Client: The target is a thioredoxin-like fold domain-containing protein from Brachyspira.

Target sequence: MFFNNNKKSQCNCGGSCQTSSEENARIKILGTGCNNCKKLEENTLKALKDMGINLTVGHVYDIEKIASYGVISTPSLVLDENVLSYGKVLNKDEIIELLKDKL

Starting nanobody: QVQLQESGGGLVQAGGSLRLSCVASGRTSSNFNIVWFRQAPGKERKFVAAIDESMTIYAESVKGRFTISRDNAKNTVHLQMNSLKPEDTAVYYCHSISQENLVQYWGKGTQVTVSS

The predicted pose of the binder on its target:
């Protein structure tokens, strides 16, 4: 869970922490707000666009909430409370493959 | 295929200690992350502590009292629980997600009961 930062809760609030409406999203990114988390989010948005799906992508930054999904490594991708990928940045095509039979 | 088995639960007086173990069998890869959860009767399952190759994470309610560690030679993760309180009473589960295929593995749970 640590990303070589000086602090336990490294998602600084400047990174859109605590958007509670996004915590209710069907699709979520779990991560503390590093560049890899942003890349996964961008790729997820691109995948949804290519699929013609109009869903919001939420982001969970809180370390205890992230661990409650059963994952330590971030970024992670979640659909409907199920972890679909963890600890890596999926590209657009990989995300489409994971989502296509579940949306 | 991985199987997880917890042990070390039991009845203990408040202020006492227990050491839980989670043994992973059937593992064929080096990725080994364990998350401990607990569930009290009628309550949602809650995160307790987690360990991966290089770091540990604790829920605030157990920080300073519980210590998670691993023994890679035995494919075992331990949860040392000190200064136990009645509020720690729950079934404790270990959990892992395979990094390669994202299959989730749960142990059957071990009961911890802390009497006042």
């Amino acid at each position: 869970m640590f990303f070589n930062n000086n602090k336990k809760s490294q998602c600084n609030c400047g990174g859109s922490c605590q958007t509670s409406s996004e915590e209710n999203a069907r699709i979520k990114i779990l991560g503390t707000g590093c560049n890899n988390c942003k890349k996964l989010e961008e790729n997820t948005l691109k995948a949804l666009k290519d699929m013609g799906i109009n869903l919001t992508v939420g982001h969970v930054y809180d370390i205890e909430k992230i661990a409650s999904y059963g994952v330590i490594s971030t970024p992670s991708l979640v659909l409907d409370e199920n972890v679909l990928s963890y600890g890596k940045v999926l590209n657009k095509d990989e995300i489409i493959e994971l989502l296509k039979d579940k949306l | 295929q991985v199987q997880l088995q917890e042990s070390g639960g039991g009845l203990v007086q408040a202020g006492g200690s227990l050491r839980l173990s989670c043994v992973a069998s059937g593992r064929t890869s080096s990725n080994f992350n364990i998350v401990w959860f607990r569930q009290a009767p009628g309550k949602e399952r809650k995160f307790v502590a987690a360990i991966d190759e290089s770091m540990t994470i604790y829920a605030e309610s157990v920080k300073g009292r519980f210590t998670i560690s691993r023994d890679n030679a035995k494919n075992t993760v331990h949860l040392q629980m000190n200064s136990l309180k009645p509020e720690d009473t729950a079934v404790y589960y270990c959990h892992s997600i395979s990094q390669e295929n994202l299959v989730q593995y749960w142990g059957k749970g071990t009961q911890v009961t802390v009497s006042s």

Consultant: Every structure and outcome here is computed, so each verdict comes from a model's view of the interface rather than an assay.

Client: Numbering each chain sequentially, the first step is I97G in the binder's CDR3. Is the variant predicted to bind worse than the starting design?

Consultant: Yes, far worse. I97 rests against the target's loop residue G70 and strand residue V83, and with glycine the model finds no reliable binding arrangement. Losing the side chain probably leaves a hydrophobic gap and loosens CDR3. The start remains the running best.

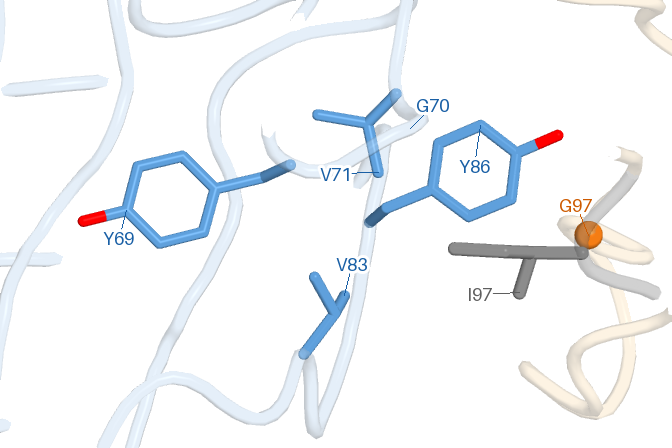
I97G near target G70, V83 and Y86, with the old side chain gray, the new one orange and target residues blue. These views use one predicted model apiece and draw its polar contacts as dashes; only those that persist from model to model count as bonds in the text.

Client: Do N33L in CDR1 and L102A in CDR3 make the binder stickier in the model?

Consultant: Yes, stickier, and this becomes the running best. N33 hydrogen-bonds to target Y86, whereas leucine lies against V71, I72 and Y86, a largely nonpolar patch that plausibly suits it. A102 keeps leucine's contact with target L84 but leaves Y86, and binder I97 gains target V71. This step alone cannot divide the credit.

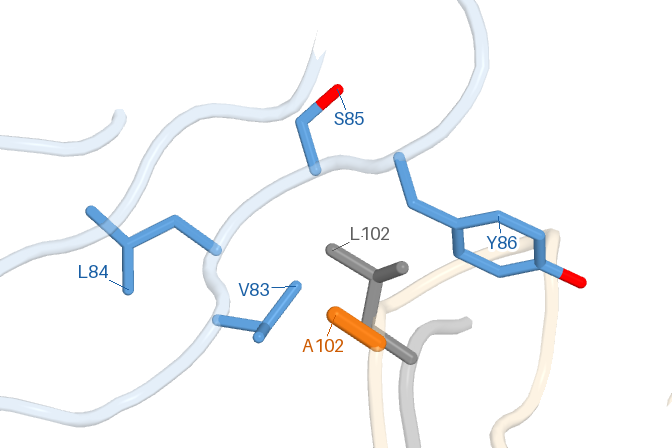
L102A beside target V83, L84, S85 and Y86.

Client: Is Q99R in CDR3 tolerated without loss of predicted affinity?

Consultant: Yes, with predicted affinity about unchanged. Glutamine and arginine both lean on target Y86, so either long side chain seems to serve. The running best keeps Q99.

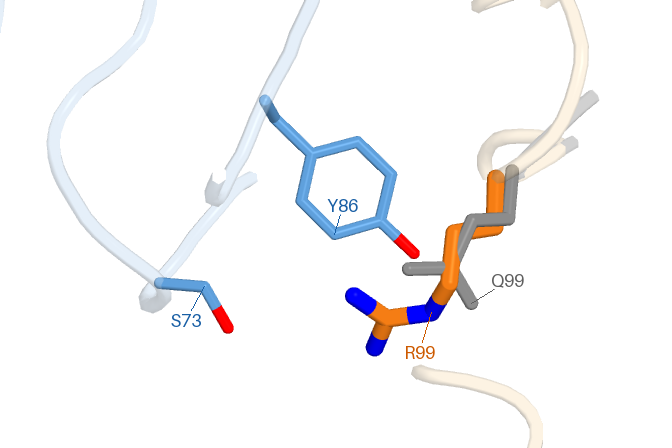
Q99R with target S73 and Y86.

Client: Is predicted binding preserved, improved or reduced after I57L in CDR2 together with I97R?

Consultant: Greatly reduced, and neither is kept. Binder I57 sits against target I63 and I72, while I97 meets V71, V83 and Y86 and makes a backbone hydrogen bond to Y86. The variant has no dependable placement. A charge in those nonpolar surroundings is the likelier culprit, though the changes come together.

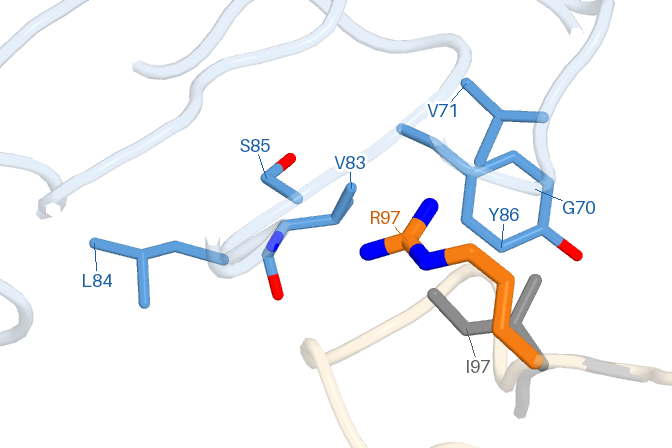
I97R among target G70, V71, V83 and Y86.

Client: Is a variant with F32P in CDR1, I57L and Q99R expected to bind worse than the running best?

Consultant: No, it is about equivalent, and is not adopted. Position 32 has no lasting target contact either way. L57 holds target I63 but loses I72, and R99 stays on Y86. Since leucine is acceptable here, suspicion for the previous step falls further on I97R.

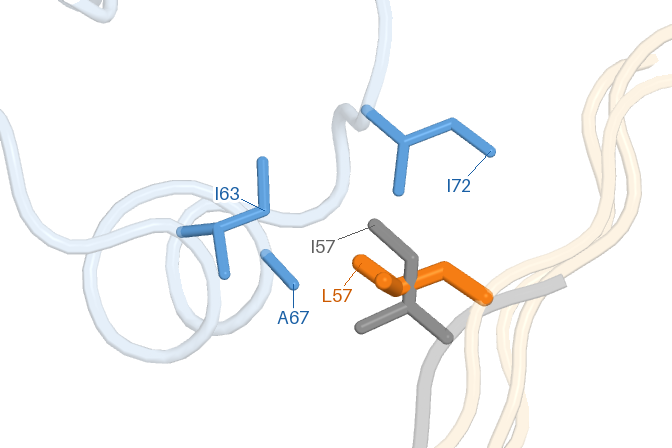
I57L near target I63, A67 and I72.

Client: Do V35A and A102Q make the modelled binder stickier?

Consultant: No, far less sticky, so both are dropped. Binder V35 covers target G70 and A102 meets L84, but the variant cannot be placed with confidence. Alanine may leave a hollow over G70, or glutamine may be too long and polar beside L84.

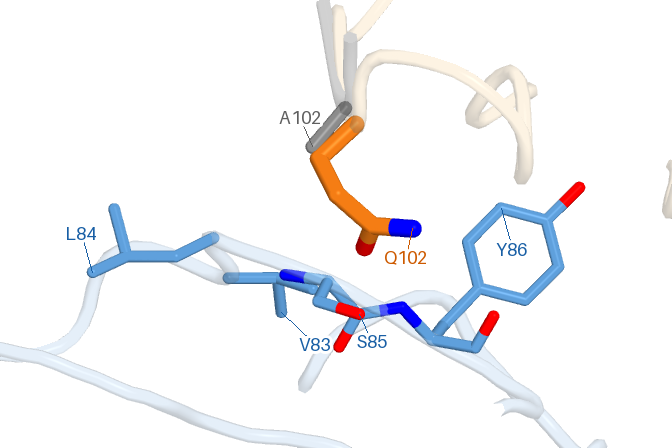
A102Q beside target V83, L84 and Y86.

Client: Is S54D in CDR2, combined with I57L and Q99R, tolerated without loss of predicted affinity?

Consultant: Yes, and predicted affinity even improves, making this the running best. L57 keeps target I63 and I72, and R99 keeps Y86. Binder M55 gains target S73, I97 trades V71 for G70, and L33 loses I72. Position 54 makes no consistent contact as either residue, so the contacts give no clear reason for the gain, which belongs to the whole set.

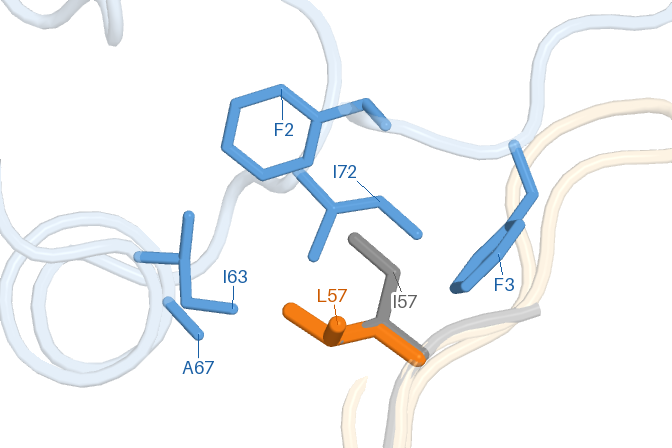
I57L with target I63, A67 and I72.

Client: What happens to predicted binding with V35L, M55W and L57Y?

Consultant: It is greatly reduced, and none is retained. Binder V35 lies on target G70, M55 on I72 and S73, and L57 on I63 and I72. With all of them enlarged, no convincing complex emerges. Crowding around this target loop is a reasonable guess, but no single change can be blamed.

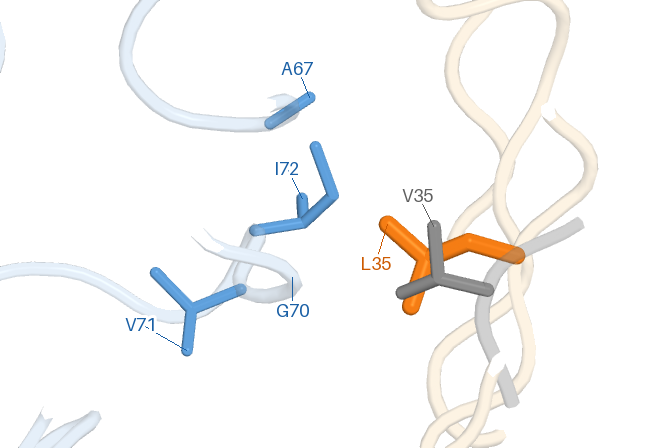
V35L near target A67, G70, V71 and I72.

Client: Is the variant with H95L and I97F, both in CDR3, predicted to bind worse than the running best?

Consultant: Yes, far worse, and it is set aside. H95 only grazes target Y69 and G70, while I97 fits against G70, V83 and Y86. The variant has no trustworthy placement. Phenylalanine is hydrophobic but may be the wrong shape for isoleucine's niche, and H95L may also contribute.

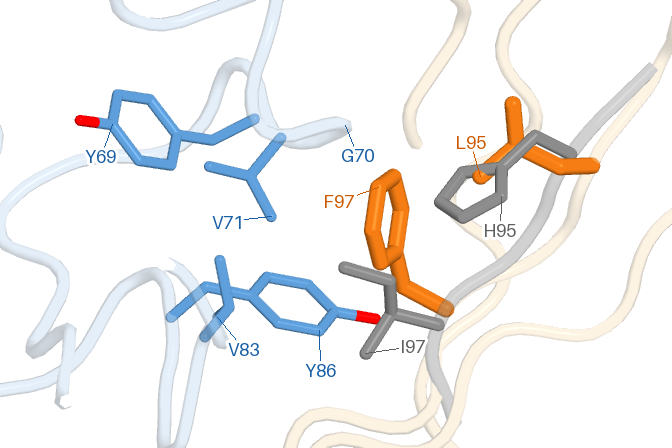
H95L and I97F near target Y69, G70, V83 and Y86.

Client: Does V35D make the binder stickier in the prediction?

Consultant: No, much less sticky, so valine stays. Aspartate only brushes target G70 and V71, where valine sits firmly on G70. Binder I97 loses G70 and its backbone hydrogen bond to Y86, and M55 loses S73. New contacts, I97 with V71 and A102 with V83, do not compensate. Burying a carboxylate without a charged partner is probably costly.

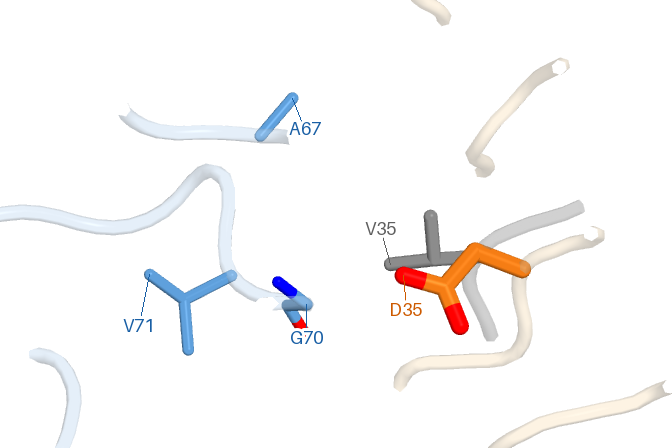
V35D near target A67, G70 and V71.

Client: Is M55H tolerated without loss of predicted affinity?

Consultant: No, predicted affinity drops, and methionine stays. It lies along target I72 and S73, while histidine hardly reaches I72. Binder L33 regains I72, and I97 shifts from G70 to V71. A flexible nonpolar chain seems to follow this loop better than a polar ring.

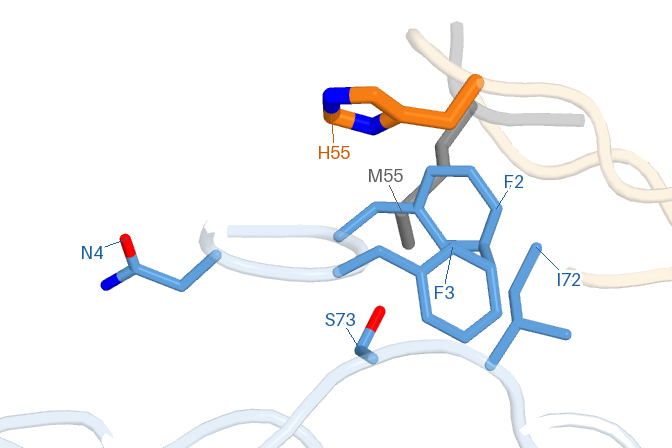
M55H near target I72 and S73.

Client: Is modelled binding preserved, improved or reduced following I51L in CDR2?

Consultant: Greatly reduced, so I51 stays. It only skims target I72, and leucine has no stable contact. Binder M55 loses S73, and I97 moves from G70 to V71. Such small differences hardly explain the drop; I51 may support CDR2 from within.

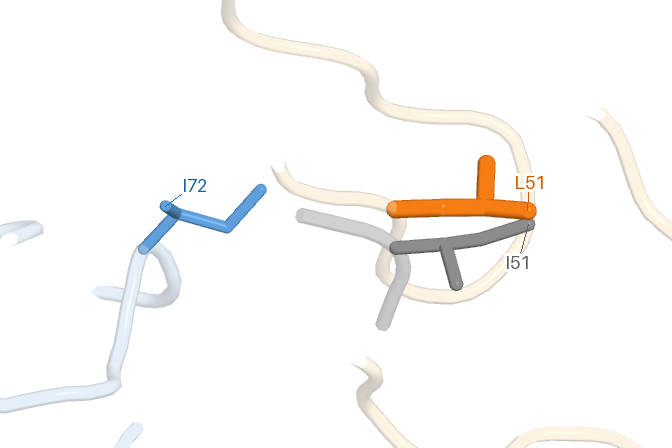
I51L with target I72.

Client: Is the variant with F32P and, in CDR2, T56I expected to bind worse than the running best?

Consultant: No, it is about equivalent, and the running best stands. Position 32 still has no regular target contact, and isoleucine at 56 grazes target I72 just as threonine does.

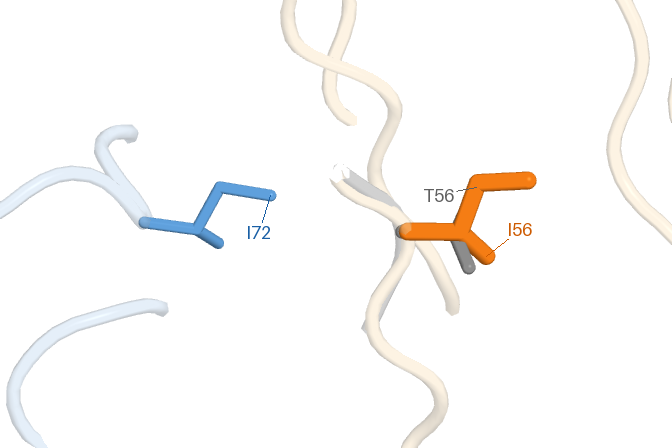
T56I with target I72.

Client: Does restoring leucine with A102L make the modelled binder stickier?

Consultant: No, far less sticky, so alanine stays. Leucine keeps target L84 and adds Y86, but binder L33 loses Y86, F37 loses G70 and M55 loses S73. The larger side chain may hold the rest of the binder away, so an extra local contact need not help.

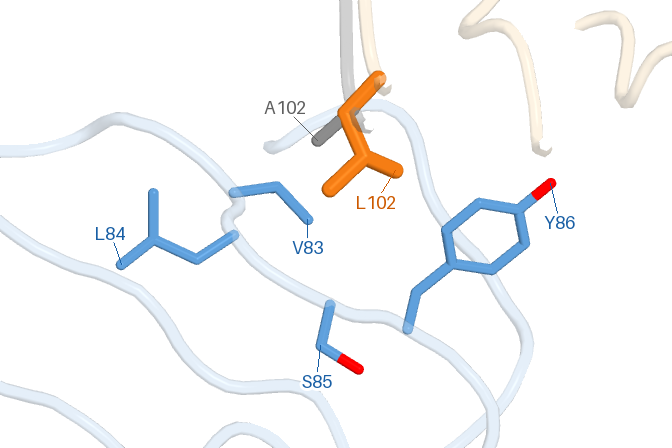
A102L beside target V83, L84 and Y86.

Client: Is T56I by itself tolerated without loss of predicted affinity?

Consultant: No, predicted affinity falls, and threonine stays. Its faint contact with target I72 disappears, and binder I97 swaps G70 for V71. The contacts do not explain why the same change is neutral alongside F32P.

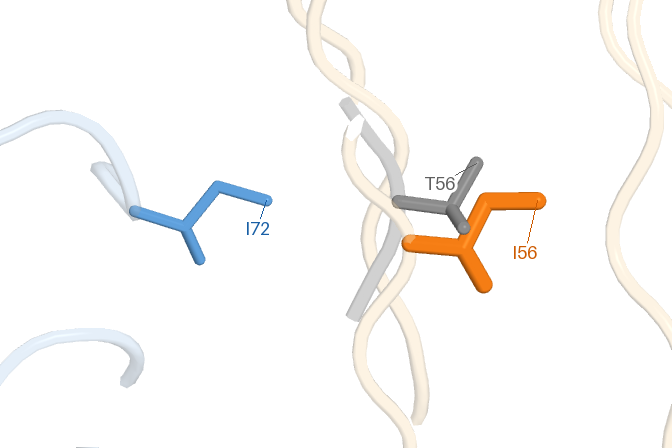
The single change T56I near target I72.

Client: Is predicted binding preserved, improved or reduced following Y58H, at the edge of CDR2?

Consultant: Improved, and it becomes the running best. Tyrosine and histidine both make only glancing contact with the target's helix residue E64. Histidine might suit that acidic neighbourhood, but the contacts show no reason for the gain.

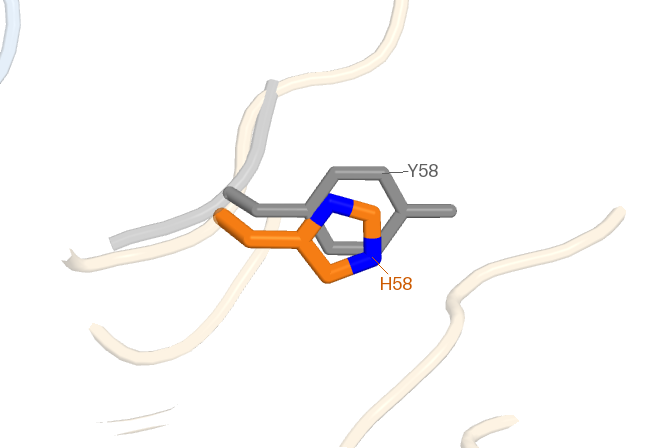
Y58H, with no target residue close enough to be drawn.

Client: Is a variant with L33N, R99Q and A102G predicted to bind worse than the running best?

Consultant: Yes, worse, and none is kept. N33 replaces leucine's packing on target V71 and Y86 with hydrogen bonds to Y86 and the G70 backbone. Q99 still rests on Y86 and adds a bond to its backbone. G102 scarcely reaches V83 and L84, where alanine sits on L84. The new hydrogen bonds apparently do not repay the lost nonpolar packing.

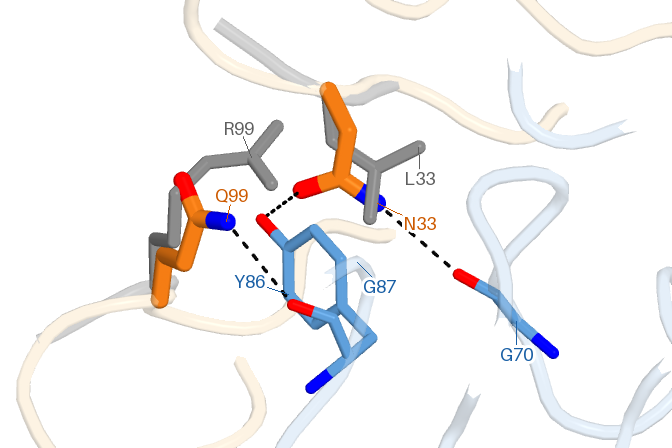
L33N and R99Q near target G70, Y86 and G87.

Client: Do I97P and its neighbour S98T make the binder stickier in the model?

Consultant: No, far less sticky, and both are discarded. The binder shifts position. P97 keeps only target G70, losing V83, Y86 and the backbone hydrogen bond, and T98 loses serine's light touch on Y86. Binder L33 moves from Y86 to G70, which V35 and F37 leave. Proline, rigid and lacking a backbone NH, plausibly disrupts CDR3's fit against the target strand.

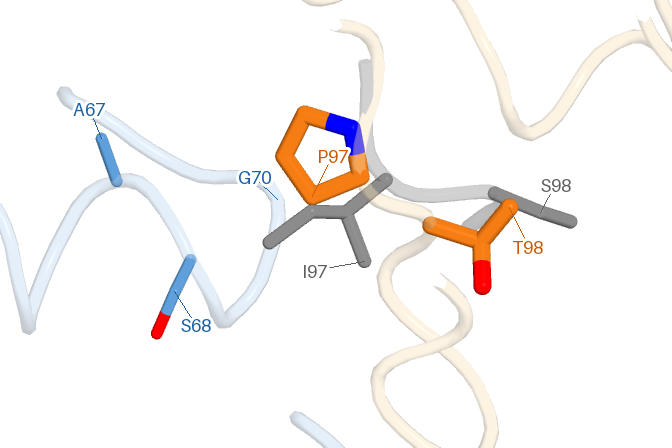
I97P and S98T with target A67, S68 and G70.

Client: Is T56I with I97Q tolerated without loss of predicted affinity?

Consultant: No, the predicted loss is large, and neither is kept. T56 only skims target I72, whereas I97 engages G70, V83 and Y86, and the model cannot settle the variant on the target. T56I alone does less harm, which suggests that a polar amide at 97 adds much of the damage.

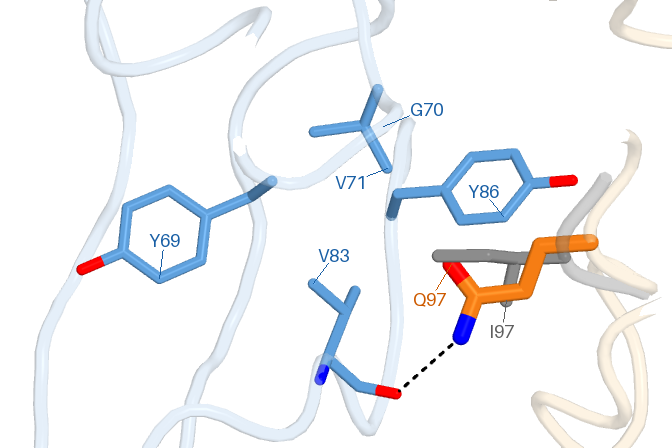
I97Q among target G70, V71, V83 and Y86.

Client: Which design is best overall?

Consultant: The one carrying N33L, S54D, I57L, Y58H, Q99R and L102A. It is predicted to bind far better than the start, with a confidently modelled interface.

Final sequence: QVQLQESGGGLVQAGGSLRLSCVASGRTSSNFLIVWFRQAPGKERKFVAAIDEDMTLHAESVKGRFTISRDNAKNTVHLQMNSLKPEDTAVYYCHSISRENAVQYWGKGTQVTVSS

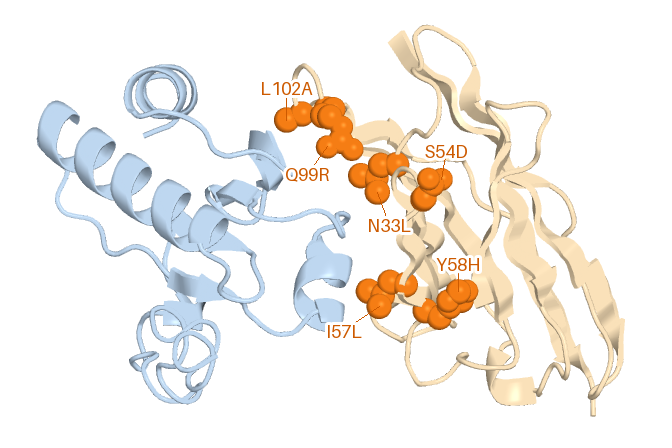
The whole final complex, with the target pale blue, the binder pale orange and side chains that differ from the start as orange spheres.

Client: What does this target want from a binder?

Consultant: The predictions favor closely fitted nonpolar side chains over its G70 to S73 loop and the strand bearing V83, L84 and Y86. Binder I97 bridges the two and hydrogen-bonds to Y86 through its backbone; every variant replacing it fares far worse, although only glycine is tried alone. They also favor valine at 35 over G70, alanine at 102 against L84 and, with less direct evidence, leucine at 33 on V71 and Y86.

In CDR2, they favor methionine at 55 and leucine or isoleucine at 57 around target I72, with A50 and D52 alongside and D52 hydrogen-bonding to S73. I51, T56 and H58 are preferred despite little contact. Framework F37 and F47 cover the target helix around A67 and S68, E60 makes a backbone hydrogen bond to E64 despite their like charges, and Q104 bonds to target N82. Position 99 accepts glutamine or arginine against Y86.

The predictions argue against charge at 35, bulk at 102, histidine at 55, enlarging several loop-facing residues at once, and trading snug hydrophobic packing for extra hydrogen bonds.